User: The target is the Roadblock/LAMTOR2 domain-containing protein from a Thermoprotei archaeon.

Target sequence: MTEGKGLSYNREKEERSILPDIAYSSRGTIEVIVLVRPDGTPIDSYSFKSVDADYLSAATAALVGTISAVTQLIGANEFKRLDVLLEDNRHIIIMPYGDNFLACITKPKPNLGFIYIILDTFLRFGRKRR

Starting nanobody: QVKLEESGGGLVQAGGSLRLSCAASERTDSIKSMAWFRQAPGAEREFVAVIFLSDGTTYYADSVKGRFTISRDNAKVTVYLQMNNLKREDTAVYFCAVYDPDGDYDLDGLFDYWGQGTQVTVSS

Computed backbone of the complex, before any changes:
């Protein structure tokens, strides 16, 4: 489902197509990726599976809000990453990305260290030139 | 083009230690992270450790956490892999790799440049 054009907060400053690059770098280990505003509005998504991107984006924002409340309660700084291990060994990973949040869902038993490198690299440097 | 030279491999008994080093030359100002990978015979190459050069952030494969430490030389683009409490399953060729966002285009993965590898063999 295509979202409306011209609604991205950081559209002209962000590379709109980095989500496929992340998926490619993971060699298919990351099956679902959404980029979402803090209010839950979906910005972009990339998925090998059918997924309700609107619902996943809203759920991601709710999780971030809850974690932020917990970090404030315990006097901690901003969170770097939320990593949820599911019973079937898939992971849901959420991390800040500029003013927004990136959420991804992995295949079972992923190489987490490599997933973290991929995500952190794109967070730091964006898409490769060319 | 970045050139990478690994050293420090060899034969060691289980429980022992080795220290690998990897020195980068040419285009060193553009390198953003350096990593170690390894490949055992008949297996796919697997991630071991990475260090981001700007702030020293590190990540490790679960299989080596607590035993291996990646570090860098602040004065030059050189990274080390301190490998402690080595096990037989650590036997592999170890490769140094670099991420350079301005380097030659490579469609096959995240890291653009790779060393030739150095053999680590852990005996009983």
């Amino acid at each position: 489902m295509t979202e409306g054009k011209g609604l991205s907060y950081n559209r002209e400053k962000e590379e709109r197509s980095i989500l496929p690059d992340i998926a490619y770098s993971s060699r298919g280990t990351i099956e679902v990726i959404v980029l979402v505003r803090p209010d839950g509005t979906p910005i972009d998504s990339y998925s090998f599976k059918s997924v309700d991107a609107d619902y996943l984006s809203a759920a991601t924002a709710a999780l971030v809000g809850t974690i932020s409340a917990v970090t404030q309660l315990i006097g901690a700084n901003e969170f770097k990453r939320l990593d949820v291990l599911l019973e079937d060994n898939r992971h849901i990973i959420i991390m800040p990305y500029g003013d927004n949040f990136l959420a991804c869902i992995t295949k079972p038993k992923p190489n987490l260290g490599f997933i973290y490198i991929i995500l952190d690299t794109f967070l730091r440097f964006g898409r490769k030139r060319r | 083009q970045v050139k990478l030279e690994e050293s420090g491999g060899g034969l060691v008994q289980a429980g022992g230690s080795l220290r690998l080093s990897c020195a980068a030359s040419e285009r060193t100002d553009s390198i953003k992270s350096m990593a170690w990978f390894r490949q055992a015979p008949g297996a796919e190459r697997e991630f071991v450790a990475v260090i981001f050069l700007s702030d020293g952030t590190t990540y490790y494969a679960d299989s080596v956490k607590g035993r291996f430490t990646i570090s860098r030389d602040n004065a030059k683009v050189t990274v080390y892999l301190q490998m402690n409490n080595l096990k037989r399953e650590d036997t592999a060729v170890y490769f140094c790799a670099v991420y350079d966002p301005d380097g030659d285009y490579d469609l096959d993965g995240l890291f653009d440049y790779w060393g030739q590898g150095t053999q680590v063999t852990v005996s009983s």

Expert: All structures and binding effects here are inferred by computation, not observed.

User: Numbering each chain sequentially, what happens with nanobody mutations Phe52 to His, Phe111 to Trp and Asp112 to Glu?

Expert: This mutant is predicted to diminish binding. Phe52 in CDR2 originally lies against target Asp120, Thr121, Arg124 and Phe125. In CDR3, Phe111 grazes the target and Asp112 forms a salt bridge with its Lys128. The mutant cannot be placed reliably, leaving the cause open.

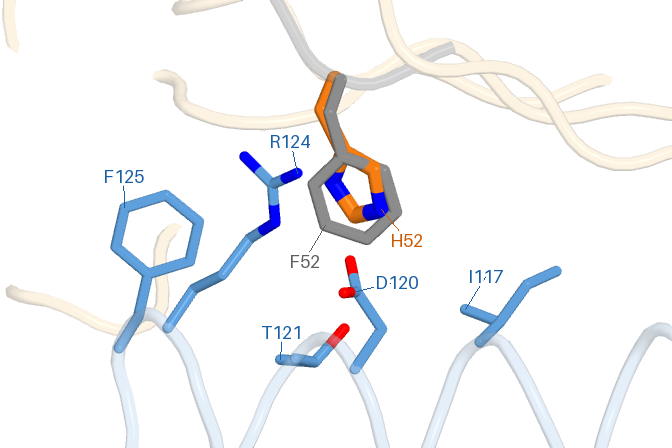
Phe52 to His near target Arg124 and Phe125, with the old side chain gray, the new orange and target residues blue. Only one of the repeated predictions is pictured each time, with dashes for its possible hydrogen bonds; a bond that most other predictions lack is treated as absent in the text.

User: What about Tyr59 to His, Leu110 to Ile and Asp112 to Tyr?

Expert: Together they are expected to reduce affinity sharply. Tyr59 hydrogen-bonds to target Asp120, and Leu110 contacts target Ile117, Ile118 and Thr121. The new contacts are uncertain, but removing the charge facing target Lys128 may contribute.

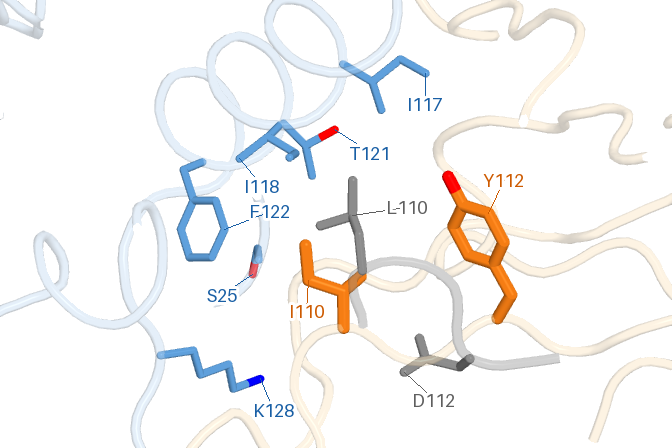
Leu110 to Ile and Asp112 to Tyr near target Thr121 and Lys128.

User: And Leu110 to Pro alone?

Expert: It is predicted to diminish binding. Leu110 offers nonpolar contacts and a backbone hydrogen bond to target Lys128. Proline's backbone constraint could disturb both, though no dependable structure shows this.

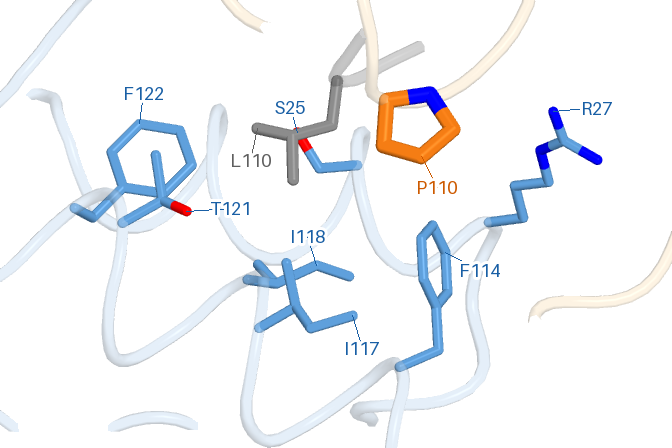
Leu110 to Pro, overlaid on the earlier pose, near target Ile118 and Thr121.

User: Does Ser54 to Asn matter?

Expert: Predicted binding is essentially unchanged. Serine brushes target Arg124, whereas the longer asparagine hydrogen-bonds to it without evident benefit. The starting nanobody remains the working design.

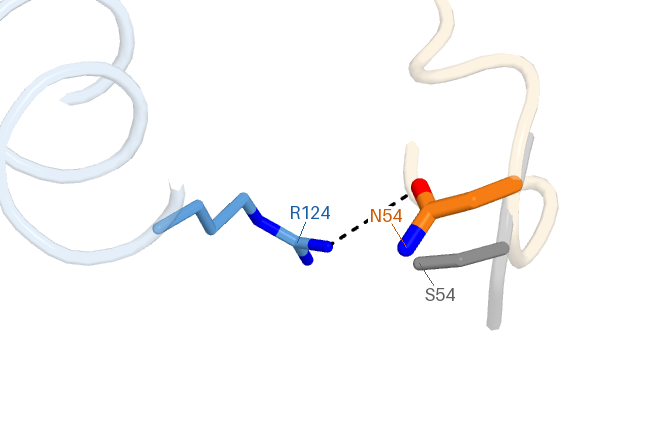
Ser54 to Asn beside target Arg124.

User: How about Tyr99 to Asp, Tyr105 to Trp and Asp106 to Glu?

Expert: The combination is expected to reduce affinity. Tyr99 rests against target Thr121, Phe125 and Lys128, while the other two make little contact. Losing its ring may hurt, but the mutant's placement is unclear.

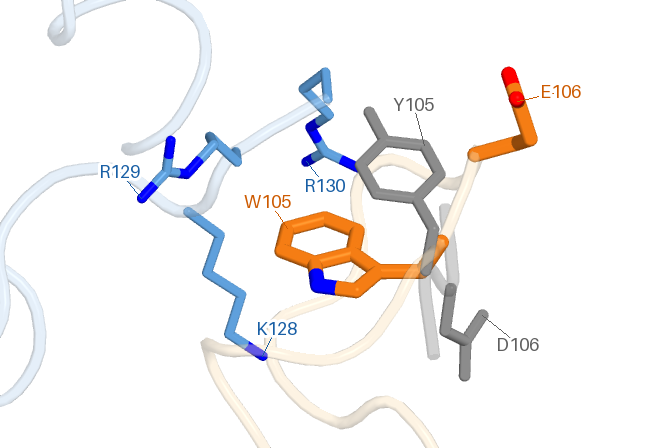
Tyr105 to Trp and Asp106 to Glu near target Lys128, Arg129 and Arg130.

User: What does Pro101 to Arg do?

Expert: It is predicted to boost binding and joins the working design. Proline in CDR3 only skims target Lys128 and Arg129. Arginine lies against target Phe125 and Arg129, hydrogen-bonds to the backbone of Phe125 and Arg127, and pairs backbone to backbone with Arg129. These gains apparently outweigh the nearby positive charge.

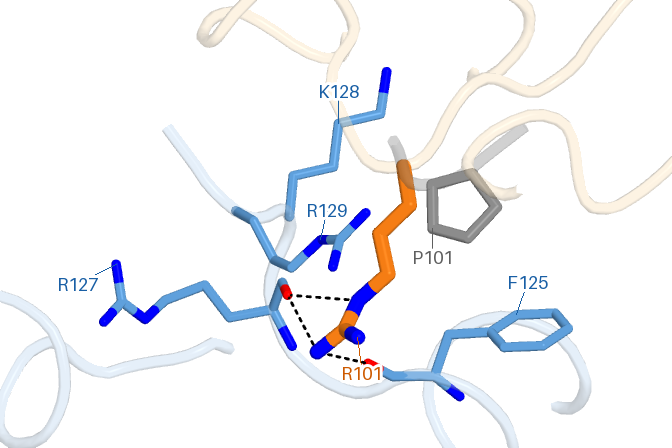
Pro101 to Arg among target Phe125, Arg127 and Arg129.

User: And Asp112 to Gly?

Expert: This is expected to reduce affinity greatly. The salt bridge to target Lys128 disappears and glycine makes no lasting contact, suggesting that the charge pair matters, though added flexibility could also hurt.

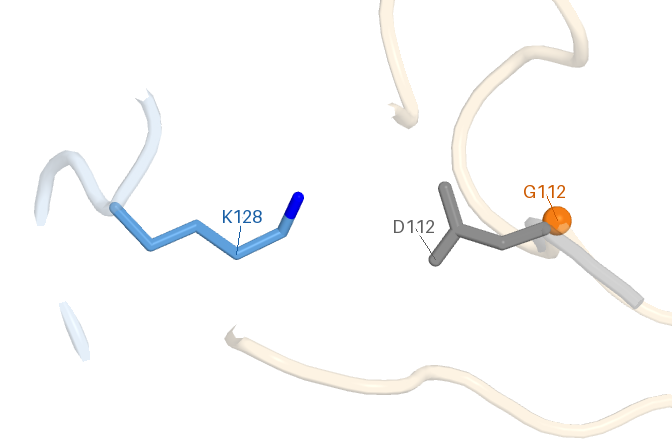
Asp112 to Gly beside target Lys128.

User: What about Phe52 to Tyr, Arg101 to Ser and Asp112 to Asn?

Expert: They are predicted to diminish binding severely. No reliable arrangement emerges, but serine lacks arginine's reach toward target Phe125 and Arg127, asparagine cannot form the salt bridge, and tyrosine adds a hydroxyl beside the target helix.

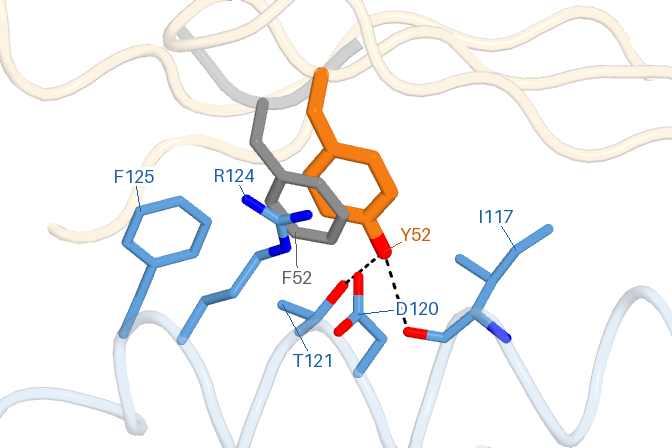
Phe52 to Tyr near target Asp120, Thr121 and Arg124.

User: How does Leu107 to Phe fare?

Expert: Expected affinity stays about level, so Leu107 remains. This CDR3 leucine only grazes target Tyr24, and phenylalanine finds no steady partner.

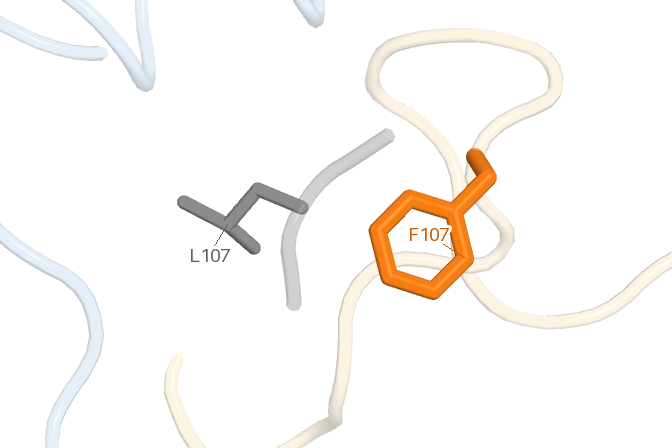
Leu107 to Phe, with the old binder overlaid on the new pose and no target residue close enough to draw.

User: What about Phe52 to Leu, Leu107 to Tyr and Leu110 to Ile?

Expert: This mutant is predicted to boost binding greatly and becomes the working design. Leu52 keeps target Arg124 and gains Ile117, giving up Asp120, Thr121 and Phe125. Ile110 retains only target Thr121, Tyr107 has no stable contact, and binder Tyr59 gains target Gly113. These contacts neither explain the gain nor single out one mutation.

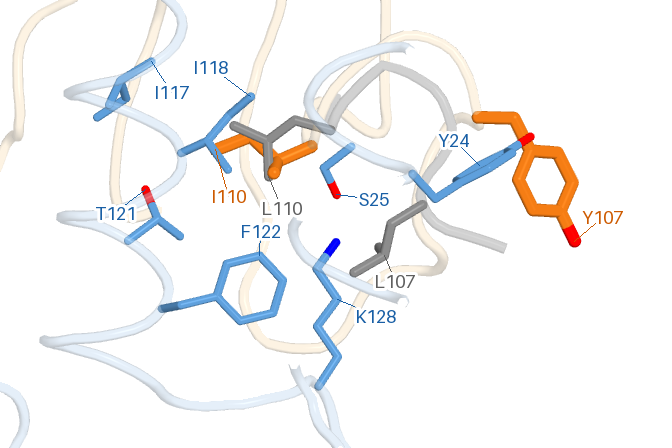
Leu110 to Ile and Leu107 to Tyr, with target Tyr24, Ile118 and Thr121.

User: And Ile110 to Val?

Expert: It is expected to reduce affinity substantially. Valine keeps target Thr121 and adds Ile118, but binder Tyr59 loses target Gly113 and binder Asp100 loses its backbone hydrogen bond to target Lys128. The shorter side chain may shift how the nanobody sits.

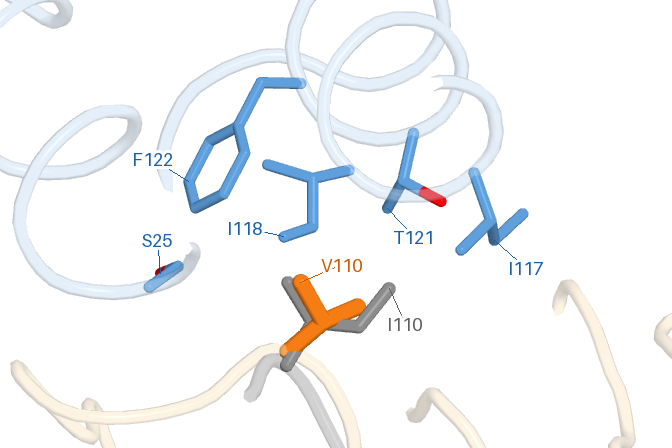
Ile110 to Val near target Ile118 and Thr121.

User: What follows from Asp55 to Trp, Tyr107 to Ile and Asp112 to Glu?

Expert: Predicted binding diminishes sharply. Asp55 in CDR2 pairs with target Arg124, as Asp112 does with target Lys128. Tryptophan removes one charge and glutamate extends the other, possibly disrupting both bridges, although the new geometry is unresolved.

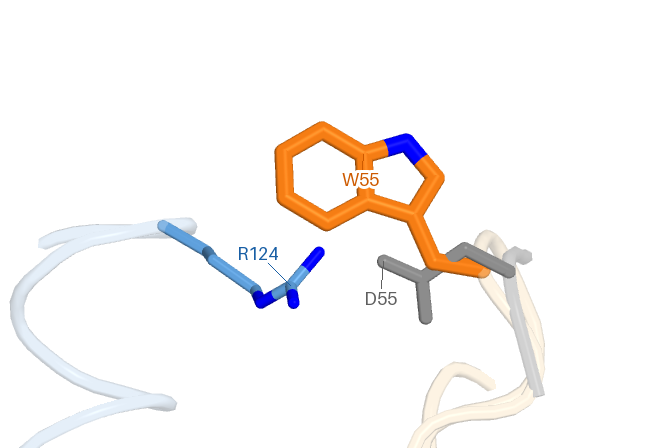
Asp55 to Trp, overlaid on the earlier pose, beside target Arg124.

User: And Lys32 to Asp, Tyr59 to Gln and Asp108 to Pro?

Expert: These are expected to reduce affinity greatly. Lys32 in CDR1 touches target Phe125, Tyr59 covers target Tyr116 and Ile117, and Asp108 pairs with target Arg27. Without a trustworthy mutant structure, losing any of these is a plausible cause.

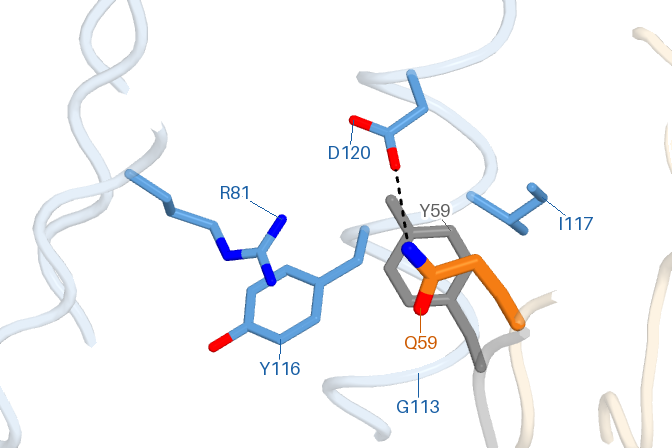
Tyr59 to Gln near target Tyr116, Ile117 and Asp120.

User: What does Leu52 to Phe do alone?

Expert: The reversal is predicted to diminish binding strongly. Phenylalanine regains target Asp120, Thr121 and Phe125, while binder Tyr59 loses target Gly113. This isolates leucine's value in the working design: it touches fewer residues, but perhaps lets its neighbors settle better.

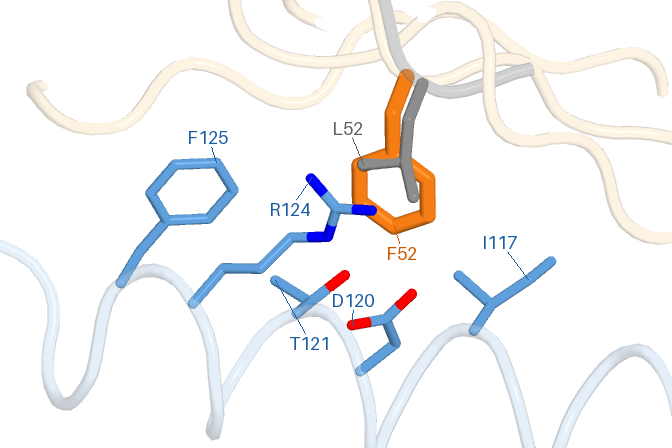
Leu52 to Phe near target Ile117, Arg124 and Phe125.

User: How about Lys32 to Leu, Arg101 to Ile and Ile110 to Val?

Expert: A large reduction in affinity is expected. Leu32 and Ile101 still touch target Phe125, but the hydrogen bond to its backbone goes, as does binder Asp108's bridge to target Arg27. Val110, already unfavorable alone, trades target Thr121 for Ile118.

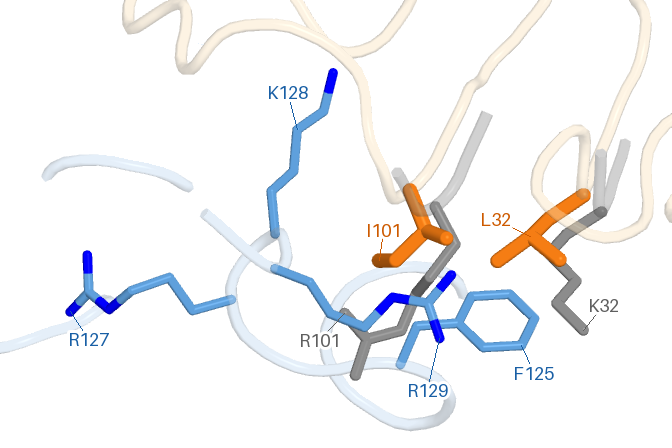
Arg101 to Ile and Lys32 to Leu near target Phe125 and Arg129.

User: And Leu52 to Trp, Arg101 to Trp and Gly109 to Gln?

Expert: The trio is predicted to diminish binding greatly. Trp52 spreads across the helix and hydrogen-bonds to target Asp120, Trp101 lacks arginine's bond to target Phe125, and Gln109, like glycine, brushes target Ser25. The loss despite added contacts fits a preference for less bulk at position 52, without isolating it.

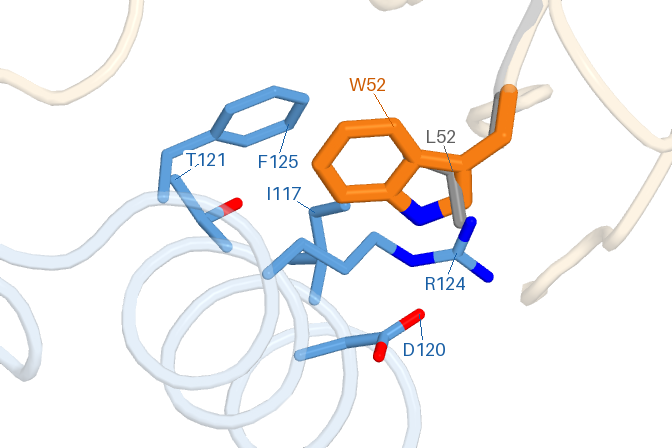
Leu52 to Trp near target Asp120, Arg124 and Phe125.

User: What about Leu52 to Phe, Asp100 to Val and Tyr107 to Leu?

Expert: They are expected to reduce affinity sharply. Asp100 has a backbone hydrogen bond to target Lys128, while Tyr107 has no steady partner. The new contacts are unknown, but Phe52 alone could account for the loss.

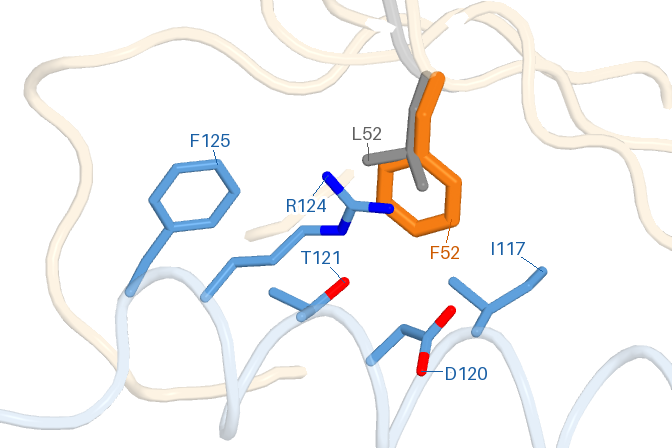
Leu52 to Phe beside target Thr121, Arg124 and Phe125.

User: And Tyr59 to Phe?

Expert: It is predicted to diminish binding severely. Phenylalanine keeps the ring but lacks the hydroxyl, suggesting that the hydrogen bond to target Asp120 is important, though the mutant cannot be positioned with confidence.

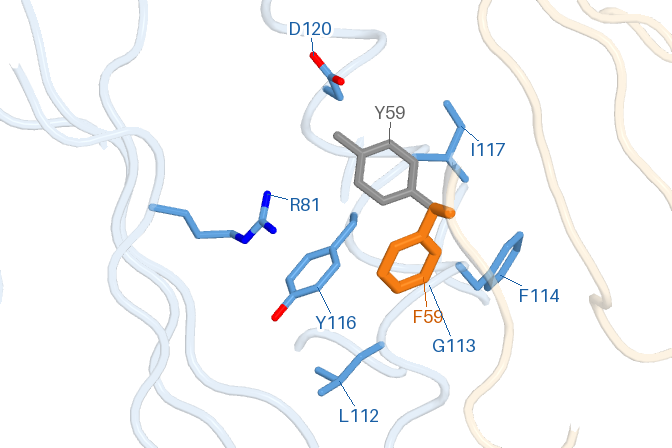
Tyr59 to Phe, overlaid on the earlier pose, near target Tyr116, Ile117 and Asp120.

User: Which design comes out best?

Expert: The one carrying Phe52 to Leu, Pro101 to Arg, Leu107 to Tyr and Leu110 to Ile. Together they are expected to enhance affinity greatly over the start, with a confidently modelled interface.

Final sequence: QVKLEESGGGLVQAGGSLRLSCAASERTDSIKSMAWFRQAPGAEREFVAVILLSDGTTYYADSVKGRFTISRDNAKVTVYLQMNNLKREDTAVYFCAVYDRDGDYDYDGIFDYWGQGTQVTVSS

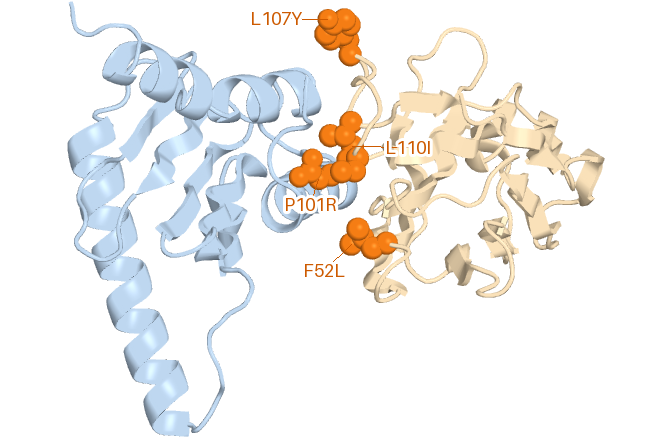
The final complex, with the target pale blue, the binder pale orange and mutated side chains as orange spheres.

User: What does this target want from a binder?

Expert: The predictions favor nonpolar contact along its helix: framework Phe37 and Phe47 on target Phe114, Val50 and Leu52 on target Ile117, and Ile110 on target Thr121. Around these, binder Tyr59 hydrogen-bonds to target Asp120, and binder Arg101 to the backbone of target Phe125. Binder Asp55, Asp108 and Asp112 meet target Arg124, Arg27 and Lys128 respectively, though only Asp112 is tested alone.

In the binder, the predictions argue against an aromatic ring at 52, valine or proline at 110, and losing Tyr59's hydroxyl or Asp112's side chain. Extra contacts alone do not ensure better predicted binding.